# Fitting a nanobody to an aromatic patch on a phage protein

Exposed aromatic rings pose a problem of shape: they offer nonpolar surface to bury, but a partner has to fit around them while also accommodating their polar neighbors. The target here, a phage protein from an unclassified member of the Caudoviricetes, presented a largely helical patch of phenylalanines and other nonpolar residues, bordered by glutamates.

The target sequence: MTKQQLVTKWENLIKAETGETVKCSLNGEDKLNVKCSELGQFFINGFFAVYGKKCEFVTGGLVVELD

The starting binder, a 126-residue nanobody: EVQLQASGGGLVQAGGSLRLSCAASGRTLSGYIMAWFRQAPGKEREFVTAIDMGTGYTSYTDSVKGRFTISRDNAKNTVYLEMNSLKPEDTAVYYCATIILYPVGRSRSLRRFIYWGQGTQVTVSS

Co-folded model of the target and the binder:
């Protein structure tokens, strides 16, 4: 699976499970940047918590630790 | 059912400060979000700030960053909004809201419920 395919998979899953439309990018090996709205930060944090992933709120979105 | 009591609004000169509070009562809920929205006359209700009552994470709309601060008191199920350097454009009815997220089944979908409080008027004169 390519990096772009992985990014697209996360974008689609976030949309399907939270209703939030987001743009993602990989930051290094283990982190996903998620660009979203202020309210979206809370919904997407909740989504990733269900997957056991830690998030940090940053300006414009979240940074997610994938592993 | 959750009941929300917001207070602290009033009339203030530009550059002044106000502190709003919102207490939640009724059912005790863990893992919920408390938020402030505002609505100026003739405009749609807009997001101002929110705090995750469990994690303490906060977020702010751009126009209030650096001027407004949200904080929590989990023992009282209460949030506070410290508003500093107020501008006439901050004039609005301020509403607090509780946003509750529930996981739904094995799909990991999240259901959202929003409970609205009564608004409190903030008026900033020049």
């Amino acid at each position: 699976m390519t990096k772009q395919q992985l990014v697209t998979k996360w974008e689609n899953l976030i949309k399907a499970e939270t209703g939030e439309t987001v743009k993602c990018s990989l930051n290094g090996e283990d982190k996903l940047n998620v660009k979203c709205s202020e309210l979206g930060q809370f919904f997407i944090n909740g989504f990733f918590a269900v997957y056991g992933k830690k998030c940090e709120f940053v300006t414009g979105g979240l940074v997610v630790e994938l592993d | 059912e959750v009941q929300l009591q917001a207070s602290g609004g009033g009339l203030v000169q530009a550059g002044g400060s106000l502190r709003l509070s919102c207490a939640a009562s009724g059912r005790t809920l863990s893992g919920y979000i408390m938020a402030w929205f505002r609505q100026a006359p003739g405009k749609e209700r807009e997001f101002v700030t929110a705090i995750d009552m469990g994690t303490g994470y906060t977020s702010y709309t751009d126009s209030v960053k650096g001027r407004f601060t949200i904080s929590r008191d989990n023992a009282k199920n209460t949030v506070y909004l410290e508003m500093n350097s107020l501008k006439p454009e901050d004039t609005a009815v301020y509403y607090c809201a509780t946003i509750i997220l529930y996981p739904v089944g094995r799909s990991r979908s999240l259901r959202r419920f929003i409970y609205w409080g009564q608004g409190t008027q903030v008026t900033v004169s020049s």

Numbering runs sequentially along each chain and follows no antibody convention. All structures and effects on binding came from computation, with nothing measured in the lab.

In the starting model, the nanobody's Ile33, Ala50, Asp52 and Ser59 surrounded target Phe42. Its third binding loop, CDR3, covered target Phe43 and reached target Glu17 and Tyr51. Each round made substitutions in the best design so far, called the template.

## Round 1: Ala50Met, Ile51Val and Ser59Tyr

Together, Ala50Met, Ile51Val and Ser59Tyr ranked far lower and were discarded. In CDR2, Ala50 and Ser59 had rested against target Phe42, which Ile51 only grazed. Ser59 had also touched target Glu38 and hydrogen-bonded to target Gln41. The variant could not be placed reliably on the target. Crowding by the two larger side chains was plausible, though no substitution was isolated.

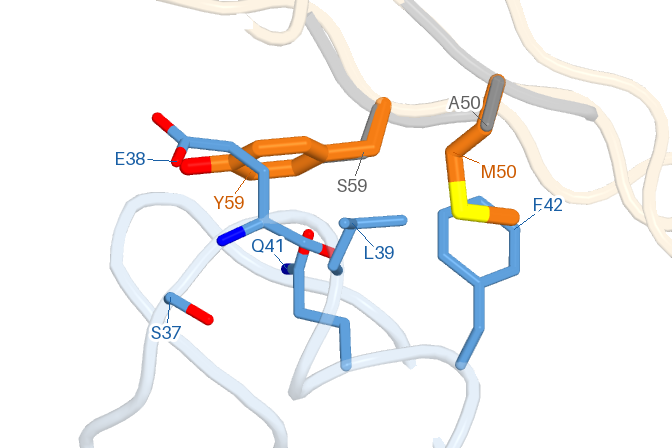
Ser59Tyr and Ala50Met overlaid on the template's pose, with old side chains in gray, new ones in orange, and target residues including Glu38, Gln41 and Phe42 in blue. Throughout, dashed lines are the polar contacts of just the one model drawn; the description keeps to bonds found in a majority of the models.

## Round 2: Ile114Tyr

Ile114Tyr was predicted to boost binding and entered the template. The CDR3 isoleucine had made no consistent contact, whereas tyrosine brushed target Leu39 and Phe43. Its longer, aromatic side chain may have helped cover the edge of the nonpolar patch.

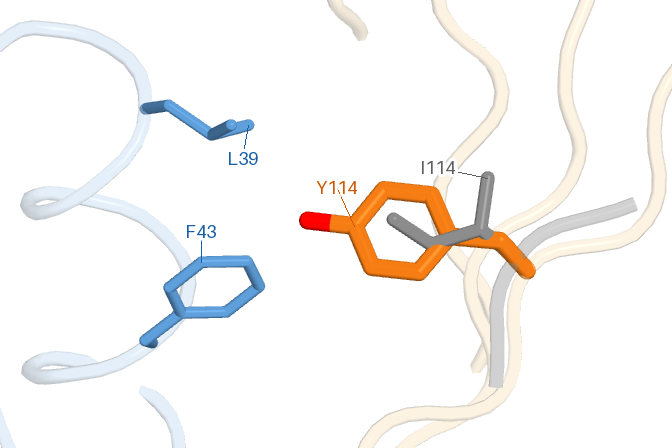
Ile114Tyr beside target Leu39 and Phe43.

## Round 3: Leu101Ala

Predicted affinity fell with Leu101Ala, so leucine stayed. It had lain against target Phe43, which alanine scarcely reached. Elsewhere in CDR3, Arg108 lost its packing with target Tyr51, and Leu110 with target Gly46. Leu101 therefore seemed both to cover a ring and to support the surrounding loop.

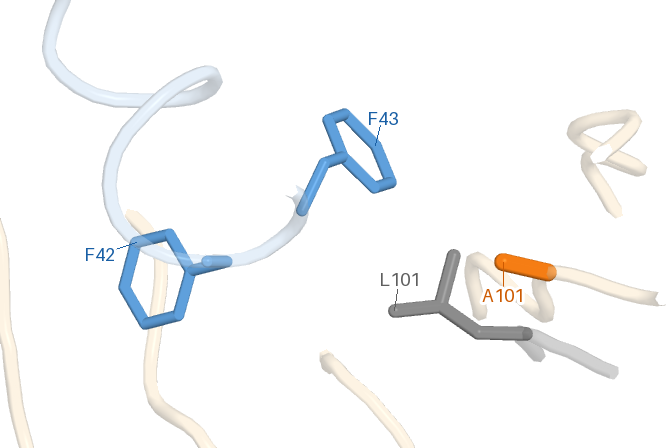
Leu101Ala with target Phe42 and Phe43.

## Round 4: Arg108Lys

Arg108Lys left the ranking essentially unchanged and was not kept. Arginine had leaned on target Tyr51, while lysine lay against both target Val50 and Tyr51. Each carries a positive charge on a long hydrocarbon stem, which probably made them interchangeable here.

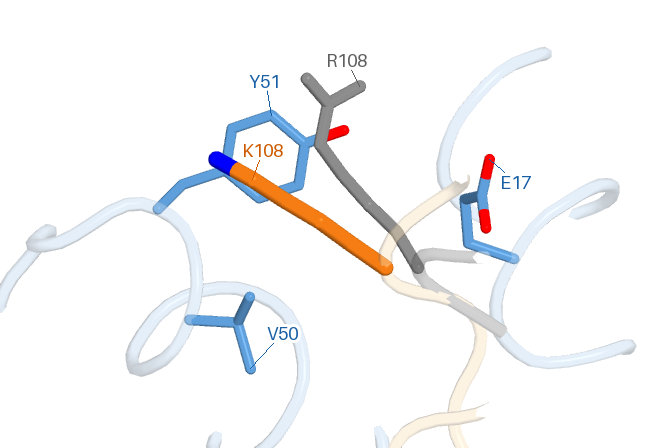
Arg108Lys near target Glu17, Val50 and Tyr51.

## Round 5: Ile51Val, Tyr57Met and Thr58Asp

The combination of Ile51Val, Tyr57Met and Thr58Asp ranked level with the template, which was retained. Binder Tyr57 had contacted target Phe57 and hydrogen-bonded to the backbone of target Cys55. Methionine gave up that bond but lay along target Glu56 and Phe57, possibly an even trade. Binder positions 51 and 58 made only glancing contact before and after.

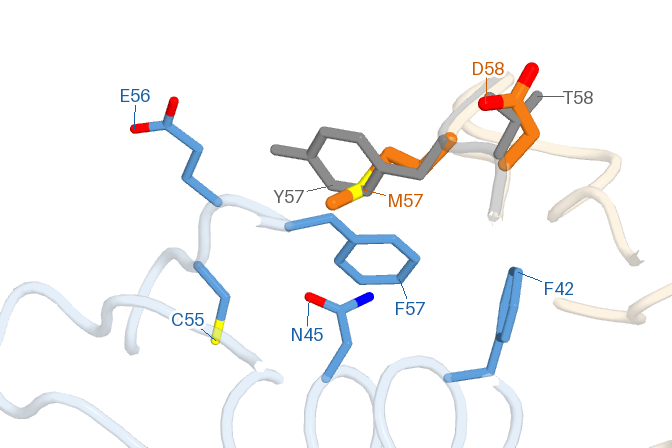
Tyr57Met and Thr58Asp with target Phe42, Cys55, Glu56 and Phe57.

## Round 6: Ile51Tyr, Thr58Val and Arg108Glu

Ile51Tyr, Thr58Val and Arg108Glu were jointly predicted to diminish binding and were dropped. Binder position 51 lost its faint touch on target Phe42, while position 58 remained peripheral. Glu108 lacked arginine's contact with target Tyr51 and instead grazed target Glu17. Repulsion between the glutamates could have contributed, but so could the other substitutions.

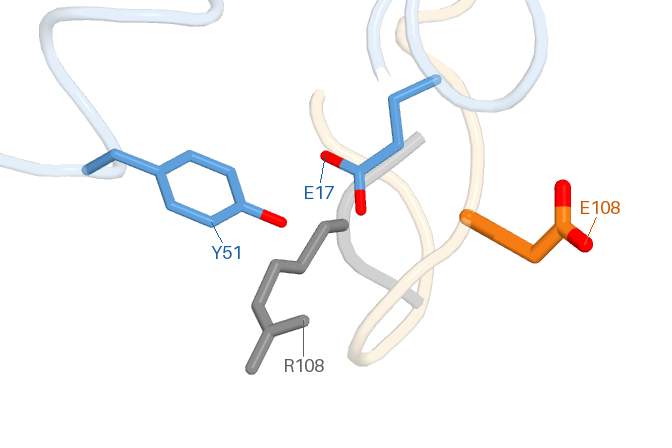
Arg108Glu with target Glu17 and Tyr51.

## Round 7: Ile33Trp

With Ile33Trp, predicted affinity fell sharply, and the template kept isoleucine. This CDR1 residue had sat directly against target Phe42, and the variant yielded no dependable binding arrangement. Tryptophan's rigid double ring was probably too large for the space.

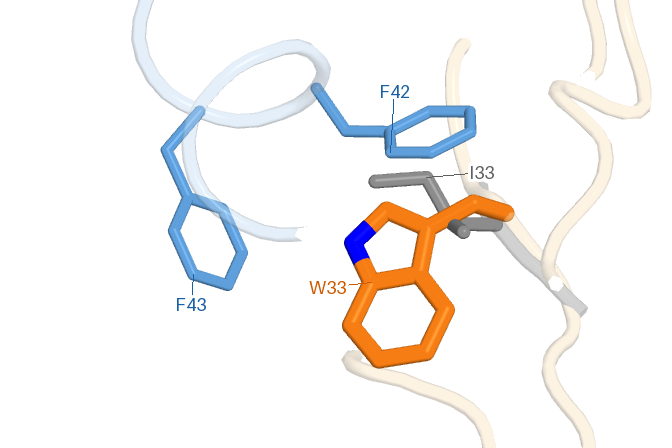
Ile33Trp overlaid on the template's pose, beside target Phe42 and Phe43.

## Round 8: Arg108Asn

Arg108Asn made no appreciable difference to predicted binding and was not adopted. Where arginine had rested on target Tyr51, asparagine hydrogen-bonded to it and touched target Val50. The position apparently needed neither a long side chain nor a positive charge.

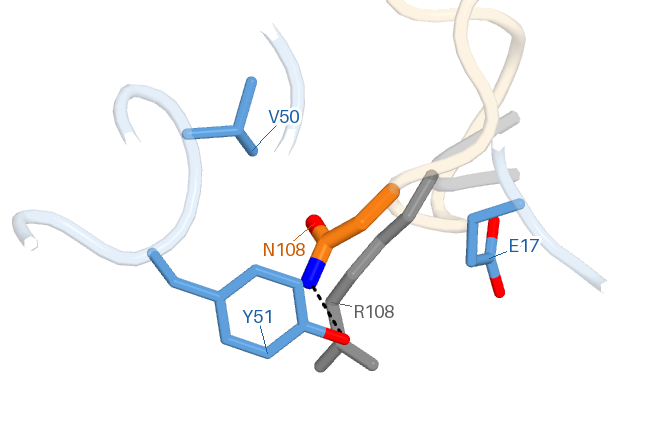
Arg108Asn alongside target Glu17, Val50 and Tyr51.

## Round 9: Tyr57Arg

Tyr57Arg ranked lower and was set aside. Arginine preserved tyrosine's contact with target Phe57 and its hydrogen bond to the target Cys55 backbone, and added a bond to target Asn45. These contacts did not explain the decline. In general, though, a new hydrogen bond need not repay the cost of taking a charged group out of water.

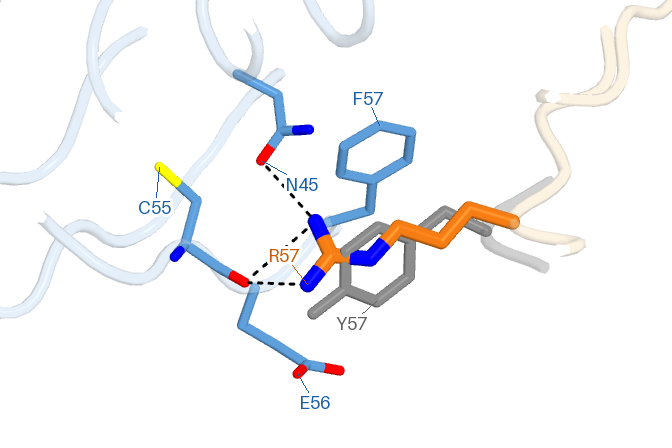
Tyr57Arg among target Asn45, Cys55, Glu56 and Phe57.

## Round 10: Ser109Arg

Predicted affinity held steady with Ser109Arg, and serine remained. Its backbone had hydrogen-bonded to target Glu17, whereas arginine only skimmed target Ala16 and Glu17. Placing a positive charge near the glutamate was not enough to produce a salt bridge.

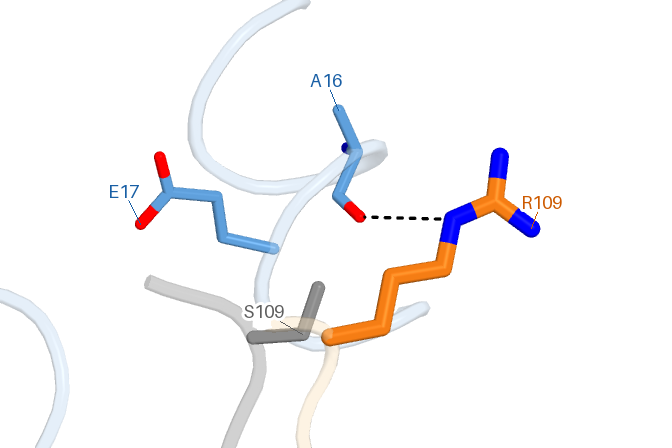
Ser109Arg next to target Ala16 and Glu17.

## Round 11: Ala50Trp

Ala50Trp was predicted to diminish binding severely and was rejected. Alanine's methyl group had fitted against target Phe42, but with tryptophan no trustworthy complex emerged. This single substitution suggested that bulk at binder position 50 could disrupt the interface by itself.

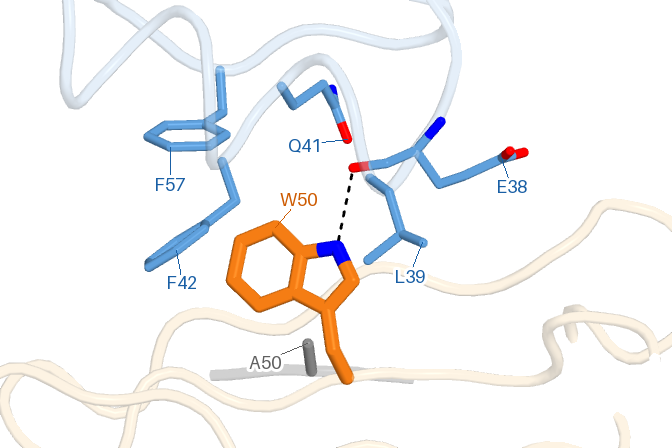
Ala50Trp superimposed on the template's pose, with target Glu38, Leu39, Gln41, Phe42 and Phe57.

## Round 12: Gly31Asn, Tyr57Arg and Arg106Ser

The variant carrying Gly31Asn, Tyr57Arg and Arg106Ser ranked lower, leaving the template as it was. Binder positions 31 and 106 had no lasting target contact in either form. Arg57 again kept tyrosine's contacts and added a hydrogen bond to target Asn45. Having ranked lower alone in round 9, it was the likeliest cause.

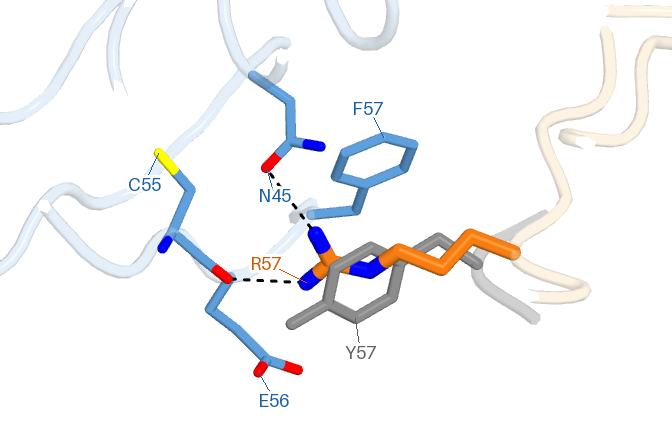
Tyr57Arg in this variant, with target Asn45, Cys55, Glu56 and Phe57.

## Round 13: Ala50Leu

Ala50Leu ranked far lower, so alanine stayed. In place of a complex with alanine against target Phe42, there was no reliable placement at all. Leucine usually suits a phenylalanine neighbor, so the problem was probably size, consistent with the methionine and tryptophan variants at this position.

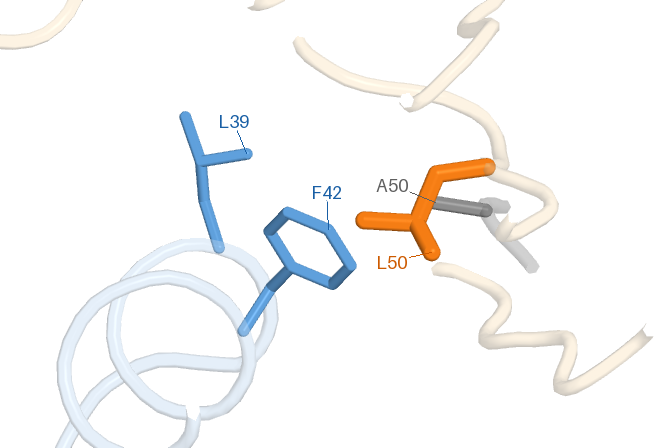
Ala50Leu laid over the template's pose, near target Leu39 and Phe42.

## Round 14: Tyr114Met

Predicted affinity fell with Tyr114Met, and tyrosine was retained. Its light contacts with target Leu39 and Phe43 disappeared, as did the packing of binder Phe37 against target Leu39. Since isoleucine and methionine both ranked below tyrosine, nonpolar character alone seemed insufficient, and the ring's shape or reach may have mattered.

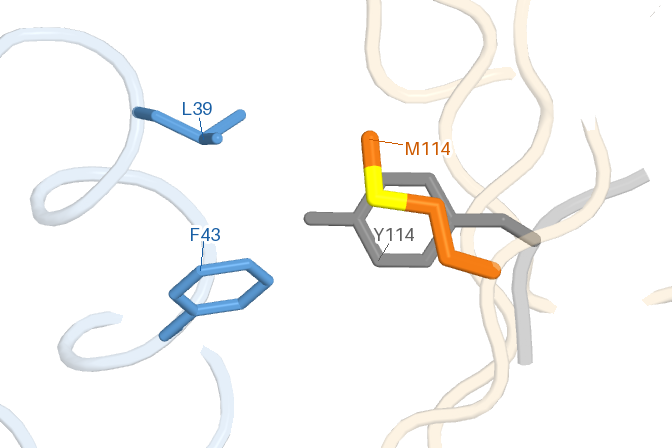
Tyr114Met with target Leu39 and Phe43.

## Round 15: Tyr57Trp

Tyr57Trp ranked on a par with the template and was not carried forward. Like methionine, tryptophan lost the hydrogen bond to the target Cys55 backbone and settled against target Glu56 and Phe57. That bond again appeared dispensable.

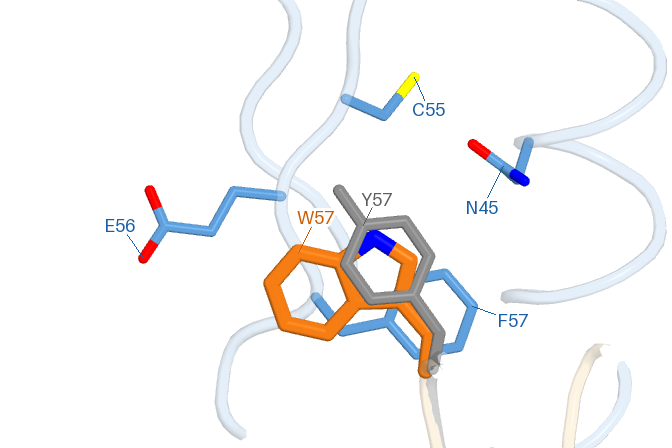
Tyr57Trp beside target Asn45, Cys55, Glu56 and Phe57.

## Round 16: Gly31Asn, Gly54Ser and Tyr57Asn

With Gly31Asn, Gly54Ser and Tyr57Asn, predicted affinity rose, and all three entered the template. Asn57 stayed against target Phe57 without the bond to target Cys55, while binder positions 31 and 54 still made no persistent contact. Farther away, binder Ser109 gained packing against target Glu17.

The contacts offered no clear explanation. Replacing glycines can restrict a loop's flexibility, which might have helped, but no single substitution could be credited.

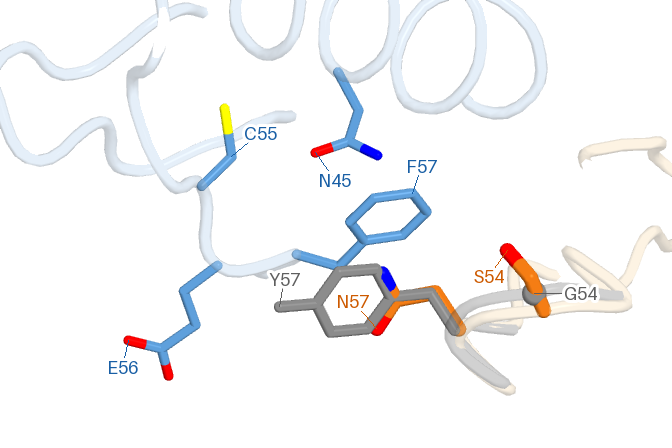
Tyr57Asn and Gly54Ser with target Asn45, Cys55, Glu56 and Phe57.

## Round 17: Pro103Val

Pro103Val ranked higher and became part of the template. Proline had made no stable contact, whereas valine lightly touched target Val50. Binder Leu110 gained contact with target Phe43, while binder Arg108 lost its packing with target Tyr51, and binder Ser109 lost its packing and backbone hydrogen bond with target Glu17. Removing proline's backbone constraint may have let CDR3 settle over the central ring at the expense of peripheral contacts.

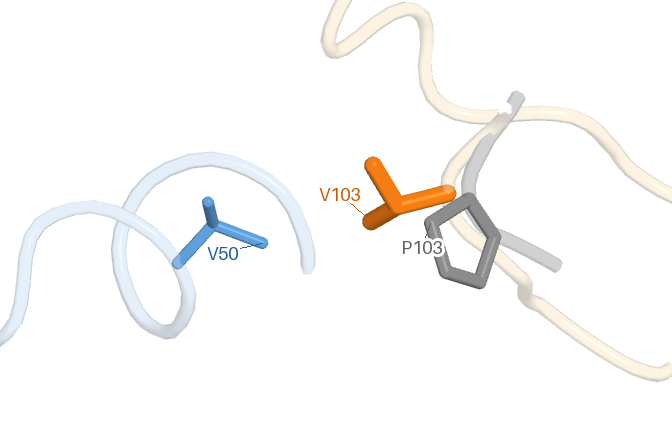
Pro103Val near target Val50.

## The resulting design

The best design came from round 17 and carried Gly31Asn, Gly54Ser, Tyr57Asn, Pro103Val and Ile114Tyr. It ranked far higher than the starting nanobody, and its interface was predicted with moderate confidence.

Its sequence: EVQLQASGGGLVQAGGSLRLSCAASGRTLSNYIMAWFRQAPGKEREFVTAIDMSTGNTSYTDSVKGRFTISRDNAKNTVYLEMNSLKPEDTAVYYCATIILYVVGRSRSLRRFYYWGQGTQVTVSS

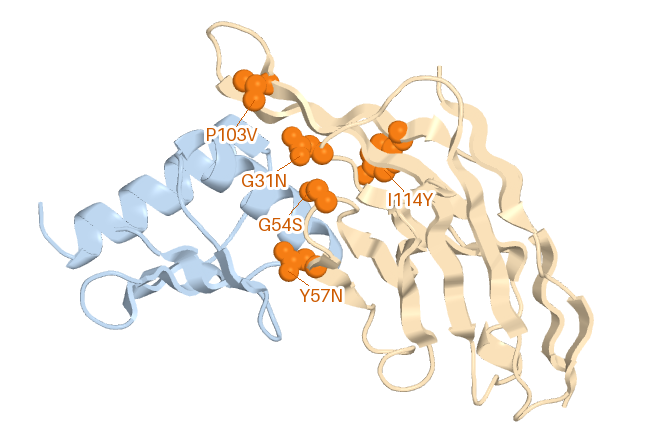
The whole final complex, with the target in pale blue, the binder in pale orange and side chains that differ from the start as orange spheres.

## What this target wants from a binder

The predictions favored a close fit around target Phe42 and Phe43. Binder Ile33, Ala50, Asp52 and Ser59 enclosed the first ring, with a very small side chain preferred at 50 and isoleucine preferred over tryptophan at 33. Binder Leu101, Leu110 and Arg112 covered the second, and position 101 appeared to need leucine's nonpolar reach. Nearby, the nanobody's framework residues Phe37 and Phe47 met target Leu39, and tyrosine was the best residue tried at binder position 114.

Polar contacts framed this core. Binder Ser59 hydrogen-bonded to target Gln41, binder Leu110 paired backbone to backbone with target Glu17, and binder Arg112 bonded to the target Thr18 backbone while forming a salt bridge with target Glu20. These appeared in both the starting and final models, although their individual worth was not tested.

The edges were more permissive. Binder position 108 tolerated lysine or asparagine, and position 57 accepted tryptophan or, alongside other substitutions, methionine or asparagine. Valine was favored over proline at binder position 103. The predictions argued against added bulk at binder positions 33 and 50, a shortened side chain at 101, arginine at 57 and, less certainly, a negative charge at 108.